The starting design is a nanobody (VHH) modelled against a DUF4318 domain-containing protein from Carnobacterium. All structures here are computed, and every verdict on binding is a prediction drawn from a modelled interface, with nothing measured. Residues are numbered sequentially along each chain, without an antibody numbering scheme.

Target: MKKGFLIDLVDTIPNNPTDDFICRLIEKQCNRDNEKVVFIQREKPIRFCLNDQITYEATLTLTNRAGQLVFCKEI

Starting nanobody: QVQLVETGGGLVQAGGSLRLSCAASGRTSGIWLMAWFRQAPGTEREFVALITSSGFTFYADSVKGRFVISRDNDKNMAYLQMNSLKSEDTAIYYCGALRRRSRVIDLDSPPFDYWGQGTQVTVSS

A model of the two together, with the target as the first chain:
């Protein structure tokens, strides 16, 4: 059972990205991996179902030193 | 082609501290991510902490605020400072490394290229 995964935001990220921007990055990564994503909620707390199986809650992990990752925790 | 060796494990009383070290040797240039995982007998291996070459850190909820991961890129070392140790921290601690930057890091099935053999940490009550 997956407990969580991180998406590395290697692309240029605006300061204070919107919830929609985060959702679009999640969609882009899922499309790249050929995985189906259906959003339950596109505003914080952002929640989505992956492959009609597992529901995740997404959190933007911010650090001044190293950049940003999106953490997707199974709920 | 890369060897990872963990040191610093041992027996410590609850509330105590330990510092683990992970030394990488061999063709060590360009290691992007180093991480610590742990496994207690009869359980699945569990993510503890990770650090990228740029200094980004991420922690499991169970250790957040008690453990600090750090890294010396010049020496190809990663460290795990473990404070306020509890009996549930008892496990074999493994160092892992990933050379190529990955857009997705699955914490349950990490795509690491290299793993150490582990160091035992035992926390007595």
């Amino acid at each position: 059972m997956k407990k969580g995964f991180l998406i590395d935001l290697v692309d240029t990220i605006p300061n204070n990205p919107t919830d929609d921007f985060i959702c679009r990055l999640i969609e882009k990564q899922c499309n790249r991996d050929n995985e189906k994503v259906v959003f339950i909620q596109r505003e914080k707390p952002i929640r989505f179902c992956l492959n009609d199986q597992i529901t995740y809650e997404a959190t933007l992990t911010l650090t001044n030193r190293a950049g940003q990752l999106v953490f997707c925790k199974e709920i | 082609q890369v060897q990872l060796v963990e040191t610093g494990g041992g027996l410590v009383q609850a509330g105590g501290s330990l510092r683990l070290s992970c030394a990488a040797s061999g063709r060590t240039s360009g290691i992007w991510l180093m991480a610590w995982f742990r496994q207690a007998p009869g359980t699945e291996r569990e993510f503890v902490a990770l650090i990228t070459s740029s200094g980004f850190t991420f922690y499991a909820d169970s250790v957040k605020g008690r453990f600090v991961i750090s890294r010396d890129n010049d020496k190809n070392m990663a460290y795990l400072q473990m404070n306020s140790l509890k009996s549930e921290d008892t496990a074999i601690y493994y160092c892992g490394a990933l050379r190529r930057r990955s857009r997705v890091i699955d914490l349950d099935s990490p795509p690491f290229d290299y793993w150490g053999q582990g160091t035992q940490v035992t926390v007595s009550s």

The binder's CDR3 runs alongside a target strand, with R103, I105 and L107 making backbone hydrogen bonds to target D8, L6 and G4, respectively. From CDR2, F56 rests against target T61, T63, A66 and L69, and F58 against target L6 and F71. Binder R101 and D61 form salt bridges with target D8 and K73. Each round modifies the best design so far, called the baseline.

The first substitution, F56->H, is predicted to cost a great deal of affinity. The phenylalanine covers a partly nonpolar target patch around T63 and L69, which a more polar ring may suit poorly. The variant has no reliable pose, however, so its contacts cannot confirm this.

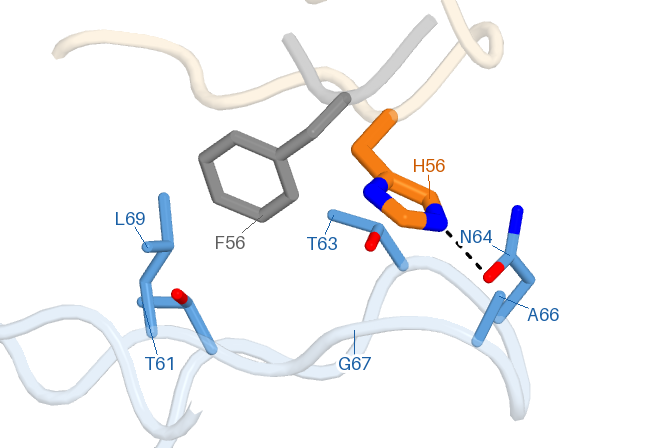
F56->H near target T61, T63 and L69, with the old side chain in gray, the new one in orange and target residues in blue. Dashes in these pictures mark polar contacts in a single prediction; the text counts only contacts that most of the models share.

With F56->H/L107->W in place, the modelled engagement is far worse than the baseline's, again without a dependable pose. Binder L107 lies against target G4 and F71, where tryptophan may be too bulky. Since histidine alone already does badly, we learn only that tryptophan does not rescue it.

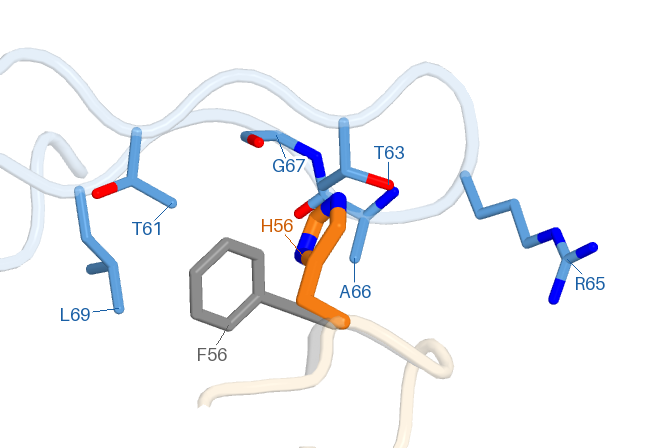
F56->H, laid onto the earlier pose, beside target T61, T63, A66 and L69.

Bottom line on R103->F/I105->R/L107->Q: much poorer predicted binding. These are the three CDR3 residues that pair with the target strand. The substitutions remove a charge near target V10, Q29 and R32, add one beside target L6, and put a polar amide where leucine meets target F71. The model cannot place this variant with confidence, and blame cannot be divided. The starting design remains the baseline.

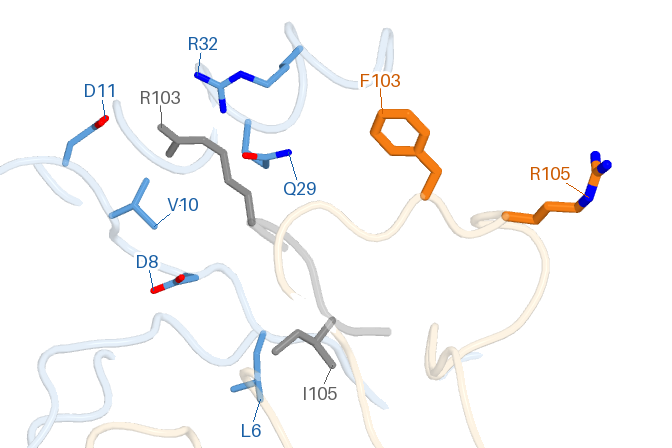
R103->F and I105->R, laid onto the earlier pose, with target L6, D8, V10, Q29 and R32.

The F56->T/P111->Y variant is expected to gain affinity, and it becomes the baseline. Threonine keeps only the contact with target T63, but binder F58 now reaches target L69 and binder I105 leans against target L6. A smaller residue at 56 may let its neighbours settle closer. Position 111 in CDR3 has no steady target contact before or after, though an indirect effect is possible, so the credit belongs to the pair.

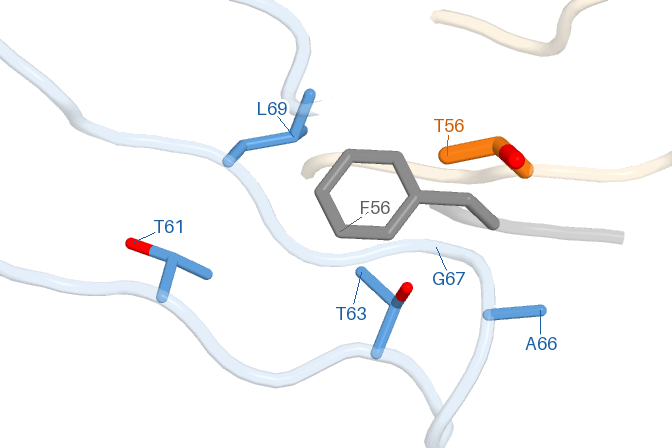
F56->T beside target T61, T63, A66 and L69.

With T56->S/D108->E in place, the target is predicted to be engaged less well, so neither substitution is kept. Serine lacks threonine's methyl group and only grazes target T63 and its neighbours, while binder F58 loses target L69. The longer glutamate in CDR3 makes firmer contact with target K3 than aspartate does. Looser CDR2 packing is a plausible cause, though it is not tested alone.

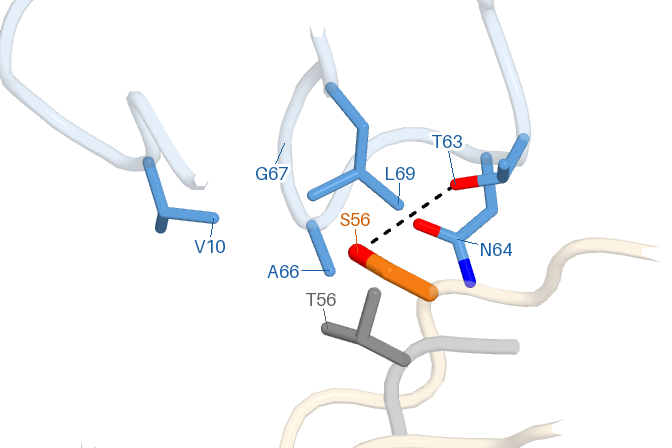
T56->S among target T63, N64, A66, G67 and L69.

Bottom line on S53->R/S54->E/D106->N: improved predicted binding, and all three are carried forward. In CDR2, E54 gains a hydrogen bond from its backbone to target R65, while R53, like the serine before it, makes no steady contact. In CDR3, N106 brushes target G4 and F5 just as aspartate does. The new bond may help, as may a negative side chain near an arginine, but no single substitution can claim the gain.

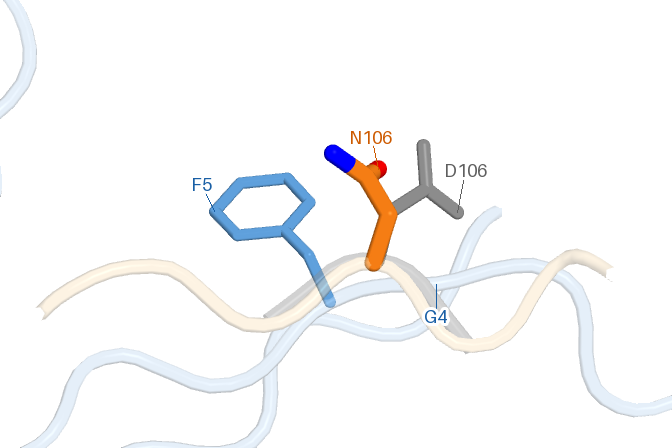
D106->N next to target G4 and F5.

The T57->E variant is predicted to keep about the baseline's affinity. Binder T57 sits against N64 in a target loop, hydrogen bonding to it through both backbone and side chain. Glutamate preserves all of this, suggesting that either polar side chain can serve. With no clear gain, threonine stays.

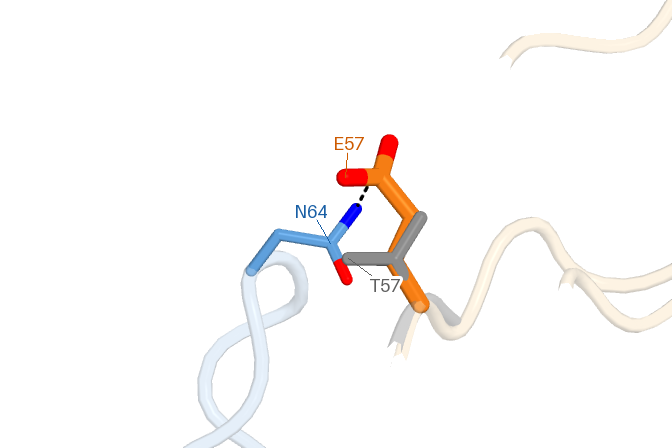
T57->E against target N64.

With T56->E/N106->Y in place, computed engagement falls below the baseline's. Glutamate retains the contact with target T63 and adds one with R65, but it also brings its negative charge close to target D8. Tyrosine turns a glancing contact into real packing against target K2 and F5. Repulsion may outweigh these additions, although the two effects are not separated. Both substitutions are dropped.

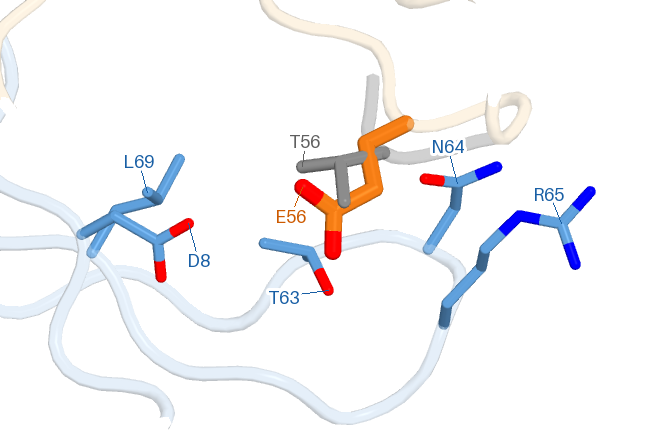
T56->E with target D8, T63, R65 and L69.

Bottom line on L50->K/G55->E: far poorer predicted binding, with no trustworthy pose. In the baseline's CDR2, L50 lightly touches target L6, and the backbone of G55 hydrogen bonds to target N64. Lysine could be costly beside a nonpolar residue, and replacing glycine could strain a backbone shape that the bond needs. Both explanations are conjecture.

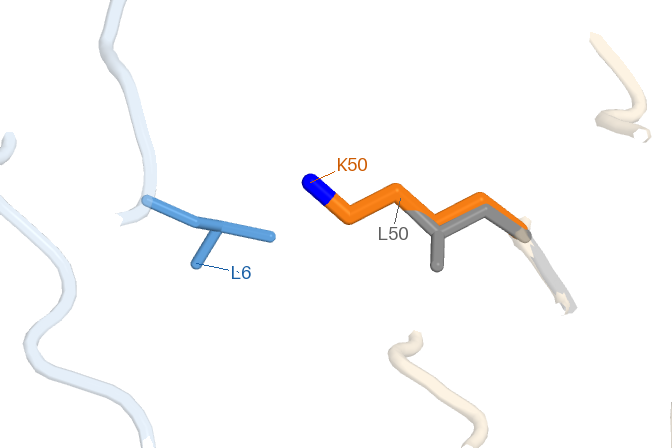
L50->K, laid onto the earlier pose, near target L6.

The L50->F/F58->V variant is predicted to lose much of the baseline's affinity. Phenylalanine at 50 meets target L6 more fully, but valine at 58 gives up the ring's broad contact with target L6, T61, L69 and F71, only skimming L6, T63 and L69. Binder L107 also loses its packing against target G4. Extra bulk at 50 does not appear to replace a ring at 58.

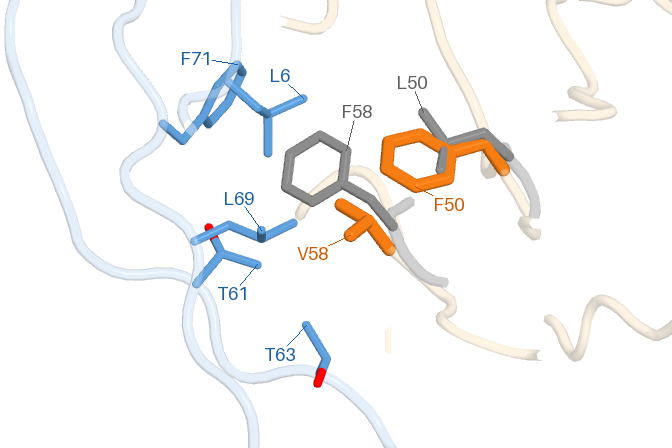
F58->V and L50->F with target L6, T61, T63, L69 and F71.

With F58->I in place, modelled engagement is far worse, and here a single substitution is responsible. Isoleucine still reaches target L6, T61 and F71 but misses L69, and binder G55 and T57 lose their hydrogen bonds to target N64. There are gains too: binder T56 touches target L69 and bonds to the backbone of G67, and binder D61 forms a salt bridge with target K73. These do not compensate. The inference is that the flat ring both covers the nonpolar patch and positions CDR2, so F58 stays.

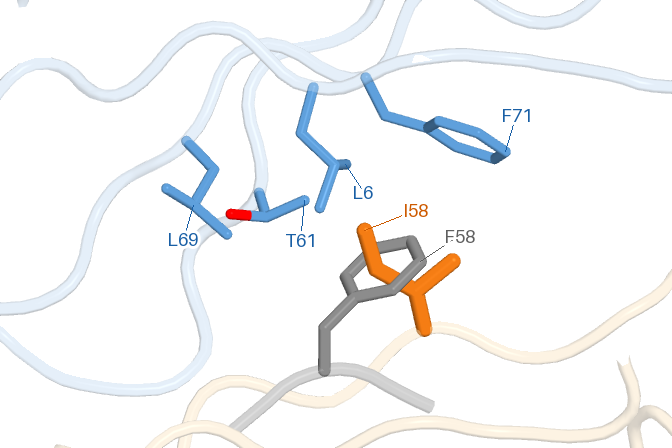
F58->I over target L6, T61, L69 and F71.

Bottom line on T56->R/L107->I: poorer predicted binding. Arginine makes a salt bridge with target D8, bonds to the backbone of target A66 and lies along target G67 to L69, and binder D61 pairs with target K73. Meanwhile, binder T57 loses its backbone bond and packing with target N64, and F58 loses target L69. Isoleucine at 107, branched closer to the backbone than leucine, loses the backbone bond to target G4 and only grazes target G4, L6 and F71. The new contacts seem not to repay the lost ones, and the baseline stands.

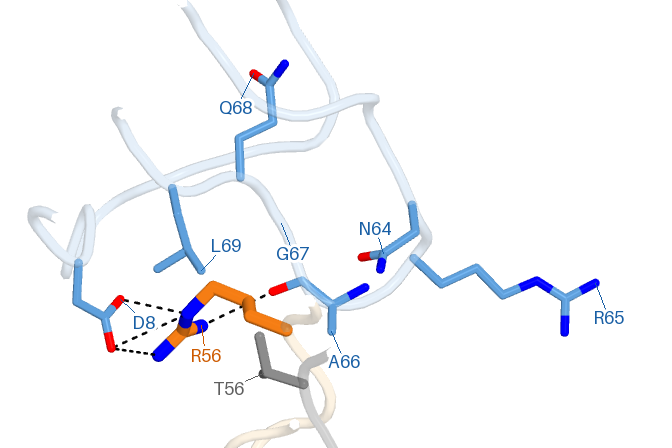
T56->R with target D8, A66, G67, Q68 and L69.

The T56->E/T57->K/R103->I variant is expected to lose affinity heavily, and its pose is too uncertain to read. In the baseline, T56 and T57 hold target T63 and N64, while R103 bonds to the backbone of target D8, touches V10 and forms a salt bridge with D11, despite lying near the like charge of R32. Isoleucine cannot make that bridge, but either CDR2 substitution could also contribute.

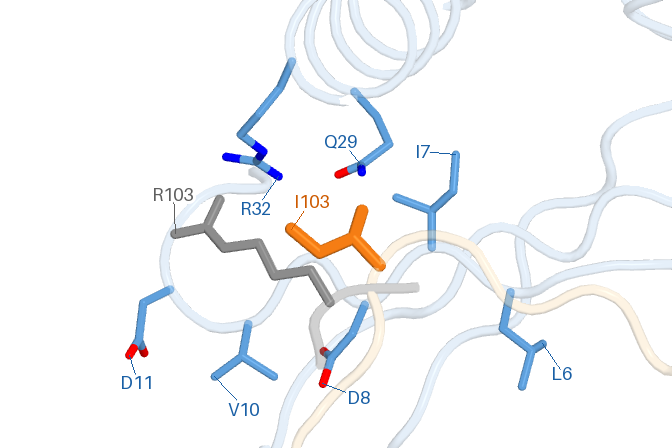
R103->I with target D8, V10, D11 and R32.

With V104->K in place, the target is predicted to be engaged better, giving a new baseline. Valine at this CDR3 position lies against target F5 and the helix residue Q29. Lysine's hydrocarbon stem keeps both contacts, while its charged tip forms salt bridges with target D33 and E35. Next door, binder R103 gains contact with target Q29 and is no longer close to target R32. Lysine appears to suit a site that is nonpolar nearby and acidic farther out.

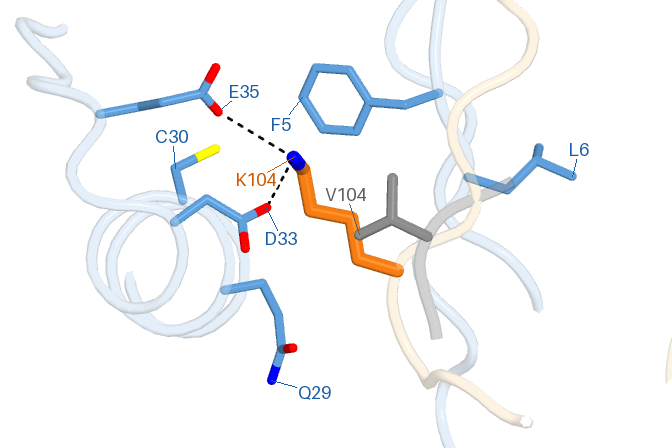
V104->K with target F5, Q29, D33 and E35.

Bottom line on K104->M: poorer predicted binding, so lysine stays. Methionine is also long and flexible, and it keeps the contacts with target F5 and Q29, but it loses both salt bridges. This close comparison suggests that lysine's advantage comes from its charge, since length alone does not reproduce it.

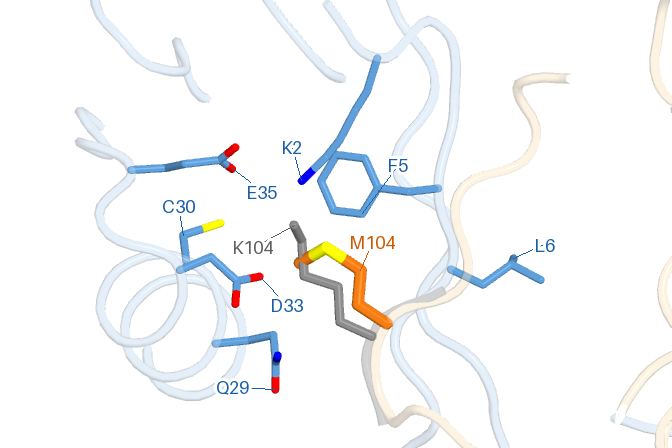
K104->M with target F5, Q29, D33 and E35.

The N106->P variant is predicted to hold roughly the baseline's affinity. Proline, like asparagine, only brushes target G4 and F5. Binder L107 gains contact with target F5, and binder D108 touches target K2 and bonds to the backbone of K3, without a clear net benefit. Proline has no backbone NH, but the strand pairing uses the flanking residues, which may explain the tolerance. Asparagine is retained.

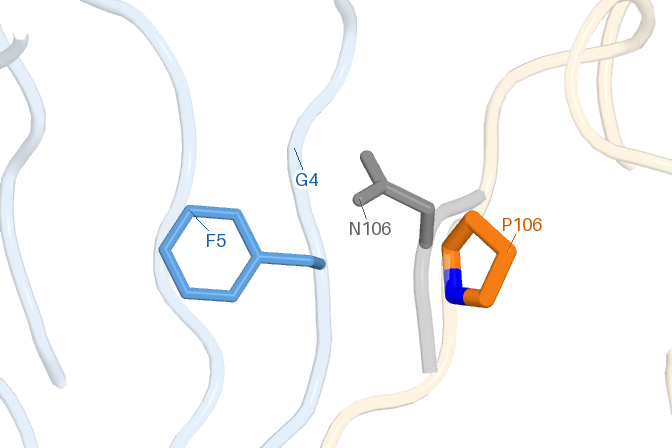
N106->P next to target G4 and F5.

With T56->I/I105->L in place, predicted engagement is far worse, and the pose shifts. Isoleucine spreads over target T61, T63 and L69, and leucine keeps the backbone bond to target L6 while adding side-chain contact. Binder W32 now meets target L6 and L69, and binder R100 pairs with target D8. However, binder G55 and T57 lose their backbone bonds to target N64, and F58 loses target L6. The added packing apparently comes at the expense of the original CDR2 arrangement, though either substitution could drive the shift.

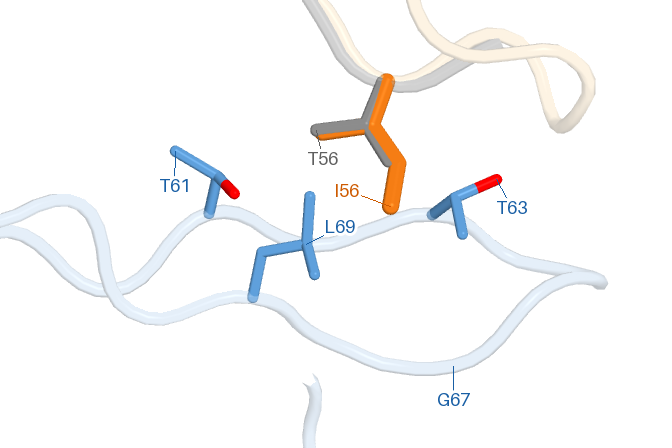
T56->I with target T61, T63, G67 and L69, the old binder laid onto the new pose.

The best design overall carries S53->R/S54->E/F56->T/V104->K/D106->N/P111->Y. Its modelled interface is confident, and it is predicted to bind far better than the start. Framework residues also contribute, with binder E44 and D61 forming salt bridges to target K3 and K73, and binder E46 resting against target M1.

Final nanobody: QVQLVETGGGLVQAGGSLRLSCAASGRTSGIWLMAWFRQAPGTEREFVALITREGTTFYADSVKGRFVISRDNDKNMAYLQMNSLKSEDTAIYYCGALRRRSRKINLDSPYFDYWGQGTQVTVSS

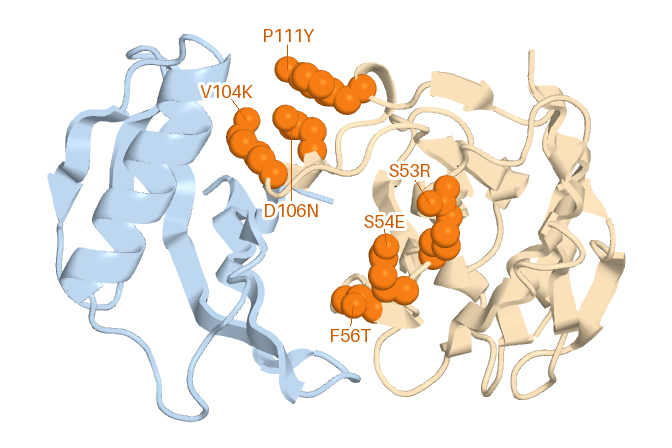
The whole final complex, with the target in pale blue, the binder in pale orange and side chains that differ from the start as orange spheres.

For this target, the predictions favor a CDR3 that pairs with target G4, L6 and D8 through the backbones of binder 107, 105 and 103, and a CDR2 that keeps its hydrogen bonds to target N64. The best-supported side chains are phenylalanine at binder 58, covering target L6, L69 and F71, and lysine at 104, passing target F5 and Q29 to reach D33 and E35. Small threonine at 56, glycine at 55, arginine at 103, isoleucine at 105 and leucine at 107 are also favored, though that evidence comes from combined substitutions. Binder 57 accepts threonine or glutamate, and 106 accepts asparagine or proline. The predictions argue against histidine at 56, a smaller aliphatic residue at 58, an uncharged one at 104, and new contacts gained at the cost of the strand pairing or the hold on target N64.